# Antibody recognition of a charged, mixed-polarity face on a winged helix-turn-helix domain

The target is an ArnR1-like winged helix-turn-helix domain-containing protein from Pyrobaculum, and the chain modelled here may be only one domain of it. The binder is an antibody Fv. The site poses a chemical problem: acidic and basic side chains lie close together, with aromatic residues and glycine-containing loops among them. A binder must match each charge with its opposite, keep like charges apart and still bury some nonpolar surface. All structures and binding outcomes described here are computed, not measured.

Target sequence: MIDVKDLASRITVADVAVLAVLFAYGGELAEGDLLYHVSKLGYDAELRYLWELKLVEFDAGYWRLTRRGVELLEAVDDVMKLFDRAKIRERIKAKK

Starting design: VH: EVQLQQSGAELVKPGASVKLSCTASGFSISDSLIHWVKQRPEQGLEWIGRIDVFTGIIRYDPKFQGKATITADTSSNSAYLQVSSLTSEDTAVYYCARFVNSKQALAYWGQGTSVTVSS VL: DIQMTQTTSSLSASLGDRVTISCRASQDIGNYLNWYQQKPDGTVKLLIYYADNLQSGVPSRFSGSGSGTDYSLTISNLEQEDVATYFCQQSFKYPLTFGGGTKLEIK

Predicted complex (target, then binder):
């Protein structure tokens, strides 16, 4: 089992943005909406990579945040409190 | 081993409601997608909806919106289907099933619960 | 909604035969196509997922094929235990939908 700290070193800021967008919308978005919101933040991300890491799941065109994905986001958020967390949240909430 | 055990057969009157249970053993429902499927006598399978037990998000076939209510209770490791305002068209066997994400399929099914609505 | 069509509603065959059950989707479903077996007692089991992957514990005489809108389930060397109704189902888009089923009987 990959430790969450080790996993965090293997993902990018774009990957975190995907998880954060899903979290902001209650844990689930249609693929088109997810990609739209992530692109408006200025990022591209490989959804299949996050799926392979079991951070997200996919069913019938919808992407869903997993418990493992929430745990990673919480671990990253603790580090980013000293850095830029509020700015990311405001950009996500300001976008539709 | 992974199992979904459903509640027993129901004989109910028109206009009433019925609440069916689906209890998991061999896995935790808390991170699962649980689906409900209806089969009227001598007919095919009809998808009702599903719940993501972790997020609490529910999706229904529009035909069942307002007719069916899907819930879950992690403390009892169970999902529920309530069918309201019963008519003869609600006479059916109701299945619960677990969706397995890596397979994109309903990989484990309960045994079904027969509901008979009699006038 | 995506309609799933199984044009053959019932099929009769002999032990040892090879049968093919067809399923057509009203649009391309990207191989998000599953096959289920419902025994006469009502028991439902997954046979094939994602068009051609065999579920664990399912005999290798079952196989799936197809892509796009046209899919098939093949049962080779039919056995008595294969008496059942077979359903295809798409998981490409909500609402999830099933084919009408194909009832298999053995003479």
């Amino acid at each position: 089992m990959i430790d969450v700290k080790d996993l965090a070193s293997r993902i990018t800021v774009a990957d975190v943005a995907v998880l954060a967008v899903l979290f902001a919308y209650g844990g689930e978005l249609a693929e088109g909406d997810l990609l739209y919101h992530v692109s408006k933040l200025g990022y591209d991300a490989e959804l299949r990579y996050l799926w392979e890491l079991k951070l997200v799941e996919f069913d019938a065109g919808y992407w869903r945040l997993t418990r493992r994905g929430v745990e990673l986001l919480e671990a990253v958020d603790d580090v980013m409190k000293l850095f830029d967390r509020a700015k990311i949240r405001e950009r996500i909430k300001a976008k539709k | 081993e992974v199992q979904l055990q459903q509640s027993g057969a129901e004989l109910v009157k028109p206009g009433a409601s019925v609440k069916l249970s689906c209890t998991a053993s061999g896995f935790s429902i808390s991170d699962s997608l649980i689906h409900w499927v209806k089969q009227r006598p001598e007919q095919g399978l009809e998808w009702i909806g599903r719940i993501d037990v972790f997020t609490g998000i529910i999706r229904y076939d529009p035909k069942f919106q307002g007719k069916a209510t899907i819930t879950a209770d992690t403390s009892s490791n169970s999902a529920y289907l309530q069918v309201s305002s019963l008519t003869s068209e609600d006479t059916a066997v109701y299945y619960c099933a677990r969706f397995v994400n890596s397979k994109q399929a309903l990989a484990y099914w309960g045994q079904g619960t027969s509901v008979t609505v009699s006038s | 909604d995506i309609q799933m069509t199984q044009t053959t509603s019932s099929l009769s065959a002999s032990l040892g035969d090879r049968v093919t059950i067809s399923c057509r989707a009203s649009q391309d479903i990207g191989n998000y196509l599953n096959w289920y077996q419902q025994k006469p007692d009502g028991t439902v089991k997954l046979l094939i997922y994602y068009a051609d992957n065999l579920q664990s514990g399912v005999p290798s005489r079952f196989s799936g094929s197809g892509s796009g809108t046209d899919y098939s389930l093949t049962i080779s060397n039919l056995e008595q235990e294969d008496v059942a109704t077979y359903f295809c189902q798409q998981s490409f888009k909500y609402p999830l939908t099933f084919g009408g089923g194909t009832k298999l009987e053995i003479k």

Residues are numbered sequentially along each chain, not by an antibody scheme. H: and L: mark the binder's heavy and light chains. On the target, the acids are E28, E57 and D59, and the bases are R48, K54, R64 and R67. W51, F58 and Y62 add aromatic surface. In the starting design, H:D31 pairs with target R67, H:D52 with R64, and H:R50 and H:R59 both with E28. Each mutant below is compared with the running best at that point.

## 1. Mutant H:I57T, L:Y94R

Two substitutions are made in the starting design. H:I57, in CDR-H2, packs against target E28. L:Y94, in CDR-L3, hydrogen-bonds to target D59 and packs against A60 and Y62. The modelled interaction gets much weaker, and the starting design remains the running best. Neither new side chain is placed reliably, so no replacement contacts can be read. A likely factor is the loss of nonpolar and aromatic surface, but the pair cannot be separated.

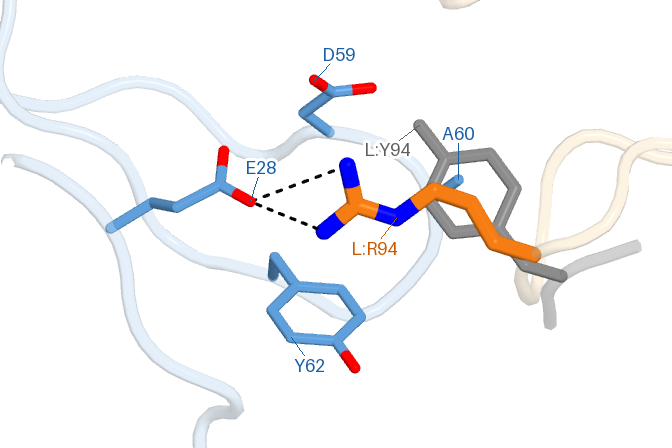
Close-up of L:Y94R with target E28, D59, A60 and Y62; the old side chain is gray, the new one orange and the target residues blue. These views use one predicted model apiece and draw its polar contacts as dashes; some don't hold up in repeat predictions, and the text doesn't count them.

## 2. Mutant H:S30A, H:S102E

H:S30, in CDR-H1, only grazes target R67, and H:S102, in CDR-H3, has no lasting contact with the target. Both are substituted in the starting design. The mutant is a better predicted binder and becomes the running best. H:A30 still only grazes R67, while H:E102 forms a salt bridge with target K54. The new pairing of opposite charges probably helps, although the two substitutions are not tested apart.

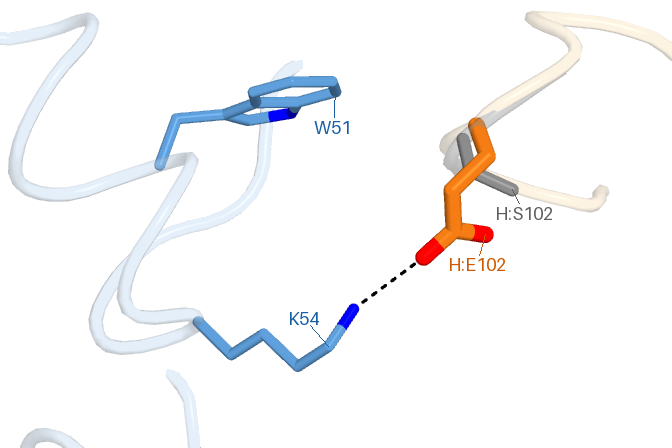
Close-up of H:S102E with target W51 and K54.

## 3. Mutant H:I57W

H:I57 packs against target E28 in the running best, and here it alone is replaced by a much larger aromatic residue. The substitution is predicted to destabilize the complex strongly, so it is not carried forward. The model gives no dependable placement for H:W57. The bulk of tryptophan may be too much for this position, though without a trustworthy pose that remains an inference.

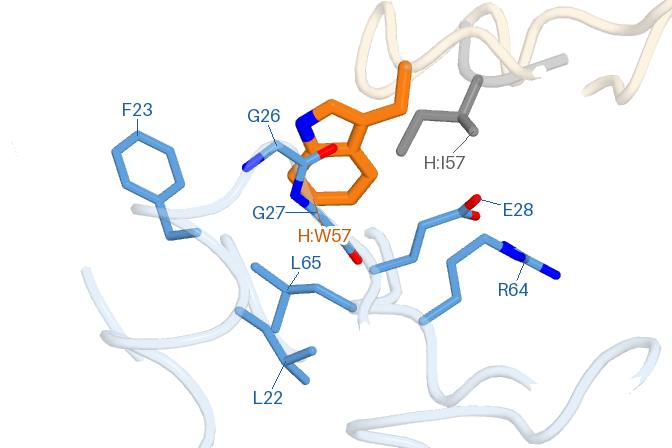
Close-up of H:I57W with target L22, F23, G26, G27, E28, R64 and L65.

## 4. Mutant H:T55H

H:T55, in CDR-H2, makes only marginal contact with target G26, G27 and L65. It is the sole residue changed. The mutant comes out ahead in the prediction and replaces the running best. H:H55 now packs against target G27 and L65 and hydrogen-bonds to the backbone of both. Elsewhere, L:F92 and L:Y94 gain backbone-to-backbone hydrogen bonds with target G61 and A60, and H:R50 no longer sits close to the like-charged R64. H:L33 and H:F99 lose their packing on D59. Histidine's larger, polar ring probably suits this loop better than threonine's small side chain.

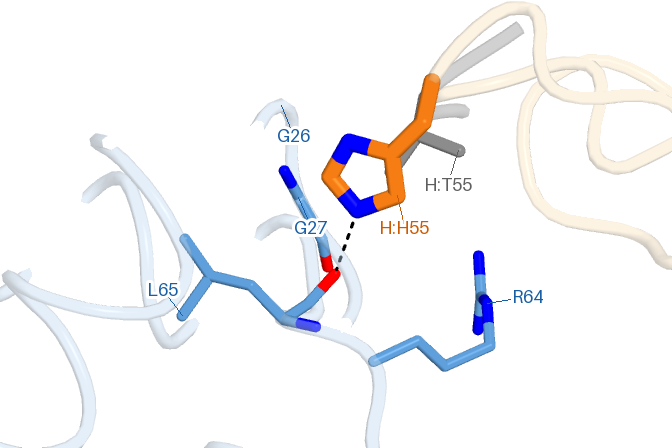
Close-up of H:T55H with target G26, G27, R64 and L65.

## 5. Mutant H:N101A

H:N101, in CDR-H3, hydrogen-bonds to target W51 and to the backbone of F58, and packs against E57. Alanine replaces it in this single mutant. The predicted effect is strongly negative, and the running best stands. H:A101 keeps the packing on E57 but makes neither hydrogen bond. The light-chain backbone bonds to target A60 and G61 also disappear, and H:R50 again lies near R64. The likely reason is that alanine lacks the polar group that asparagine offers here.

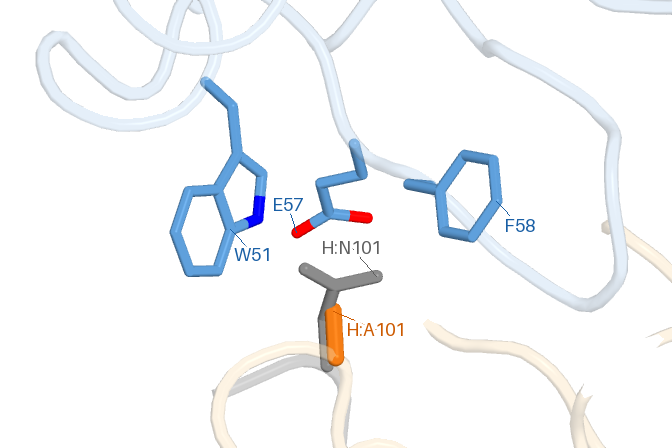
Close-up of H:N101A with target W51, E57 and F58.

## 6. Mutant H:R50G, H:F54Q, H:I57T

All three substitutions fall in CDR-H2. H:R50 forms salt bridges with target E28 and D59, H:F54 packs against T66, R67 and V70, and H:I57 packs against E28. The mutant falls far behind in the prediction and is set aside. None of the three new residues has a reliable modelled position. Together the changes remove a positive charge and much nonpolar surface, a plausible cause of the loss, but the share of each is unknown.

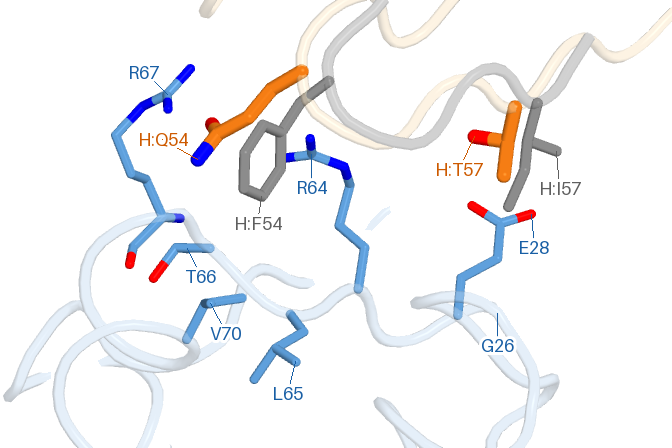
Close-up of H:F54Q and H:I57T, with the variant laid onto the earlier design's pose, and target G26, E28, R64, L65, T66, R67 and V70.

## 7. Mutant H:H55T, H:Q104T

H:H55 packs against target G27 and L65 and hydrogen-bonds to their backbone; the substitution returns it to threonine. H:Q104, in CDR-H3, hydrogen-bonds to the backbone of target F58. This is a much poorer predicted binder, and the running best is unchanged. H:T55 retains only packing on G27, and H:T104 has no lasting contact. L:Y32 also loses its packing on F58, and the light-chain backbone bonds to A60 and G61 are gone. Threonine is shorter than either residue it replaces, so reduced reach is a reasonable inference for the pair.

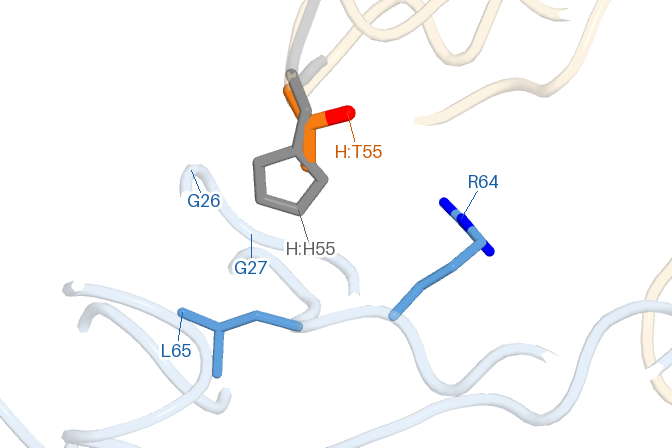
Close-up of H:H55T with target G26, G27, R64 and L65.

## 8. Mutant H:A30T, H:H55T, H:N101D

H:A30 only grazes target R67. H:H55 contacts G27 and L65, and H:N101 hydrogen-bonds to W51 and to the backbone of F58 while packing against E57. All three are substituted together. The complex is predicted to be greatly destabilized, and none of the changes is kept. No new contact can be assigned with confidence. Placing an acid at H:101, beside target E57, is one possible source of trouble, but this combination cannot establish it.

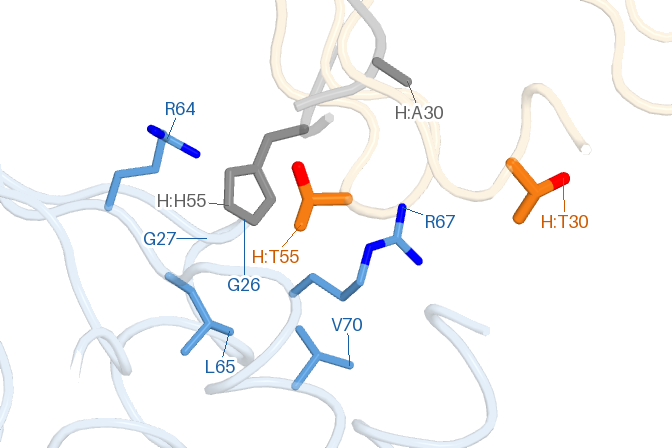
Close-up of H:H55T and H:A30T with target G26, G27, R64, L65, R67 and V70.

## 9. Mutant H:R59S

H:R59, in CDR-H2, forms a salt bridge with target E28, and it both hydrogen-bonds to and packs against Y62. Serine is substituted at this position alone. The modelled interaction weakens greatly, leaving the running best in place. H:S59 has no dependable pose. Serine is short and uncharged, so it cannot replace the salt bridge, which probably accounts for at least part of the loss.

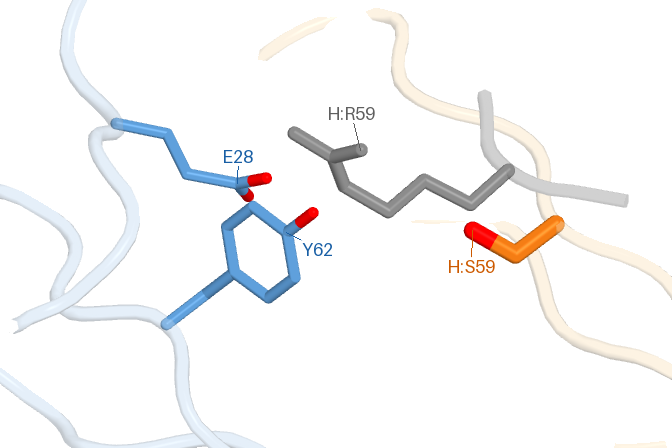
Close-up of H:R59S with target E28 and Y62.

## 10. Mutant H:I57V, H:E102D, H:K103L

H:I57 packs against target E28, H:E102 forms a salt bridge with K54, and H:K103, in CDR-H3, has no lasting contact. The three substitutions are made together. They are predicted to stabilize the complex, and all three pass into the new running best. H:V57 still packs against E28, H:D102 keeps the salt bridge with K54, and H:L103 remains without steady contact. H:D52 gains packing on E28. With so little altered, the contacts do not clearly explain the gain, and no single substitution can claim it.

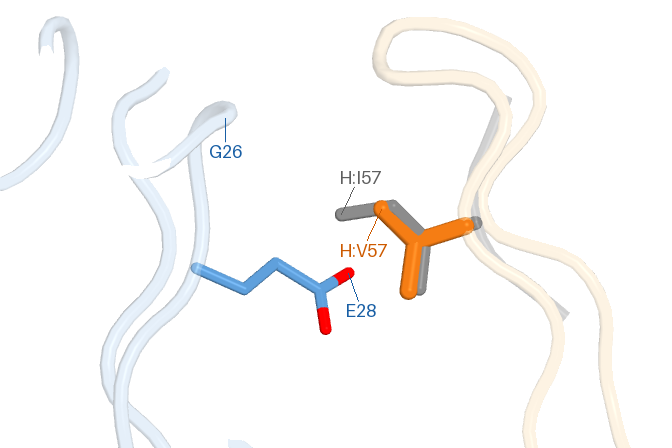
Close-up of H:I57V with target G26 and E28.

## 11. Mutant H:V57I, L:Y32W

H:V57 packs against target E28 and is returned to isoleucine. L:Y32, in CDR-L1, packs against F58 and becomes tryptophan. The mutant comes out behind in the prediction, so the running best is retained. H:I57 still packs against E28, but L:W32 packs against W51 instead of F58. H:D52 loses its packing on E28, as do L:F92 and L:Y94 their backbone bonds to G61 and A60. Tryptophan's larger size may favor the shifted contact, though the effects of the two changes remain joined.

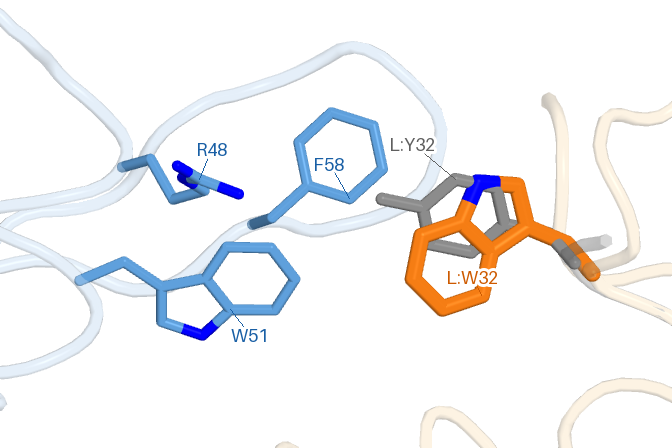
Close-up of L:Y32W with target R48, W51 and F58.

## 12. Mutant L:Y32V, L:L96V

L:Y32 packs against target F58, while L:L96, in CDR-L3, only grazes A60. Valine is substituted at both positions. The predicted effect is negative, and neither change is adopted. Neither valine makes a lasting contact, and the same losses recur at H:D52, L:F92 and L:Y94. Losing the aromatic ring opposite F58 is a likely contributor, but L:L96V may also matter.

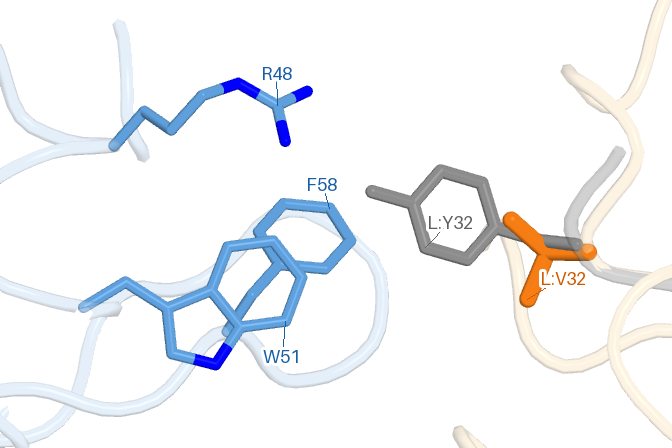
Close-up of L:Y32V with target R48, W51 and F58.

## 13. Mutant H:N101D

H:N101 hydrogen-bonds to target W51 and to the backbone of F58, and packs against E57. Here aspartate is tested at this position by itself. It gives a much poorer predicted binder, and asparagine stays in the running best. H:D101 keeps all of those contacts, but its negative charge now lies close to that of E57. H:Q104 loses packing on W51, and the light-chain backbone bonds to A60 and G61 are lost. Like-charge repulsion is the likely reason.

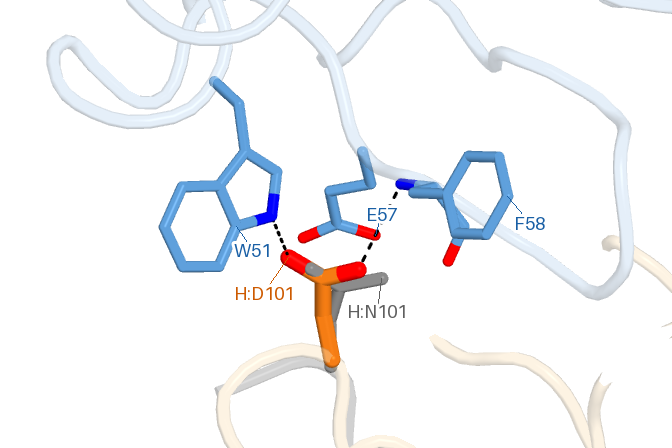
Close-up of H:N101D with target W51, E57 and F58.

## 14. Mutant H:L33Q, H:F99K

H:L33, in CDR-H1, packs against target R64, and H:F99, in CDR-H3, only grazes D59. Both nonpolar residues are replaced by polar ones. The modelled interaction becomes much weaker, and the running best holds. H:Q33 gains a hydrogen bond to D59 and H:K99 a salt bridge with the same residue. However, H:N101 loses its hydrogen bonds to W51 and the F58 backbone, and H:D52 its packing on E28. The new polar contacts apparently do not repay these losses.

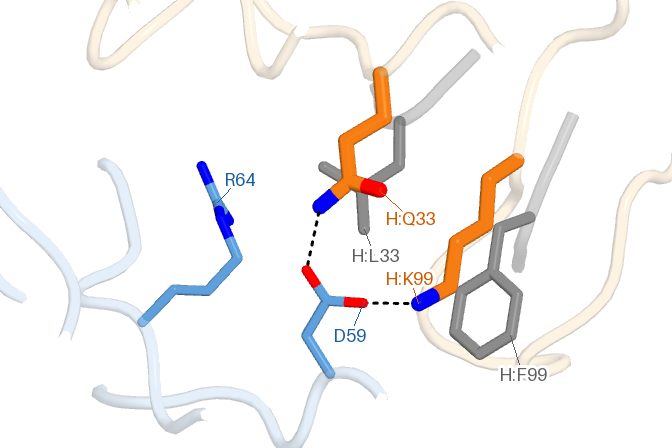
Close-up of H:L33Q and H:F99K with target D59 and R64.

## 15. Mutant H:D31E, H:R50K

H:D31 forms a salt bridge with target R67, and H:R50 forms salt bridges with E28 and D59. Each is replaced by a residue of the same charge. The pair is predicted to destabilize the complex, and the running best is not replaced. H:E31 and H:K50 preserve every one of these salt bridges, and H:E31 also packs against R67. H:D52 loses its packing on E28, but the contacts as a whole do not explain the result.

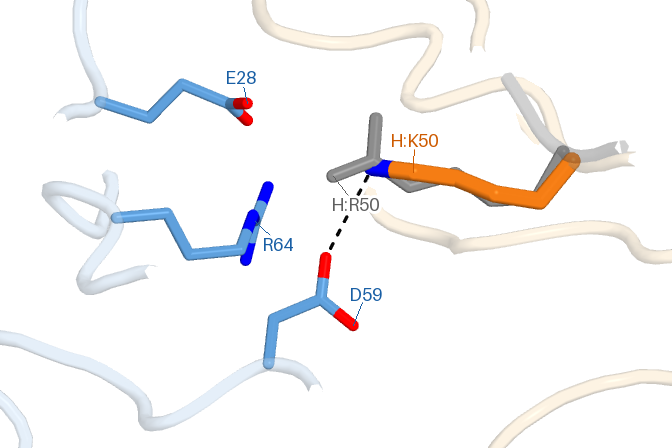
Close-up of H:R50K with target E28, D59 and R64.

## The overall best design

The best predicted binder is the mutant from section 10. It differs from the starting design by H:S30A, H:T55H, H:I57V, H:S102D and H:K103L, and its modelled interaction is much stronger than that of the start.

Final design: VH: EVQLQQSGAELVKPGASVKLSCTASGFSIADSLIHWVKQRPEQGLEWIGRIDVFHGVIRYDPKFQGKATITADTSSNSAYLQVSSLTSEDTAVYYCARFVNDLQALAYWGQGTSVTVSS VL: DIQMTQTTSSLSASLGDRVTISCRASQDIGNYLNWYQQKPDGTVKLLIYYADNLQSGVPSRFSGSGSGTDYSLTISNLEQEDVATYFCQQSFKYPLTFGGGTKLEIK

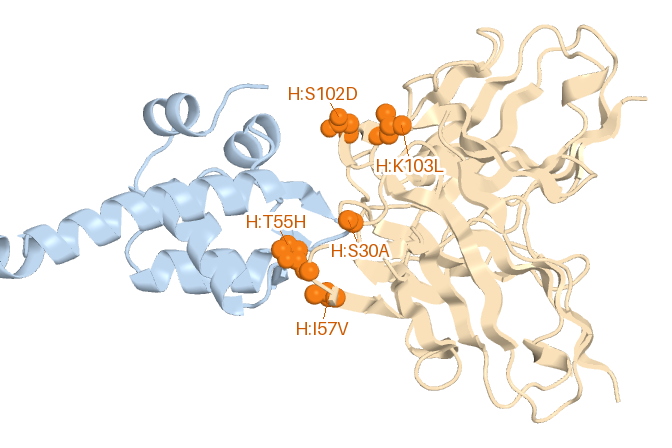
The whole final complex, with the target pale blue, the binder pale orange and the side chains that differ from the start shown as orange spheres.

## What this target wants from a binder

The predictions favor a heavy chain that answers the target's charges one by one. H:R59 is the clearest case: it meets E28 and Y62, and serine alone is very costly. H:R50 pairs with E28 and D59, and H:D31 with R67. Changes at these two positions were tested only in combination, but even charge-preserving replacements fared worse. At H:102 an acid facing K54 appears in both improved combinations that altered this position, so it is favored without being proven in isolation.

H:101 needs a neutral, polar side chain. Asparagine bonds to W51 and the F58 backbone, whereas alanine loses those bonds and aspartate brings a negative charge near E57; each is strongly unfavorable alone. H:55 favors histidine over threonine beside G27 and L65. H:Q104 also appears worth keeping for its bond to the F58 backbone, though its replacement was tested only alongside the loss of H:H55.

At H:57, a compact aliphatic residue suits the contact with E28. Tryptophan alone is strongly disfavored, threonine appears only in failed combinations, and the choice between valine and isoleucine is unresolved. H:L33 and H:F54 supply nonpolar contact, while L:Y32 and L:Y94 supply aromatic contact; replacing any of them accompanies a loss, always with other changes present. The predictions therefore advise against oversized residues at H:57, acids beside E57, and new polar contacts bought at the expense of the H:N101 hydrogen bonds.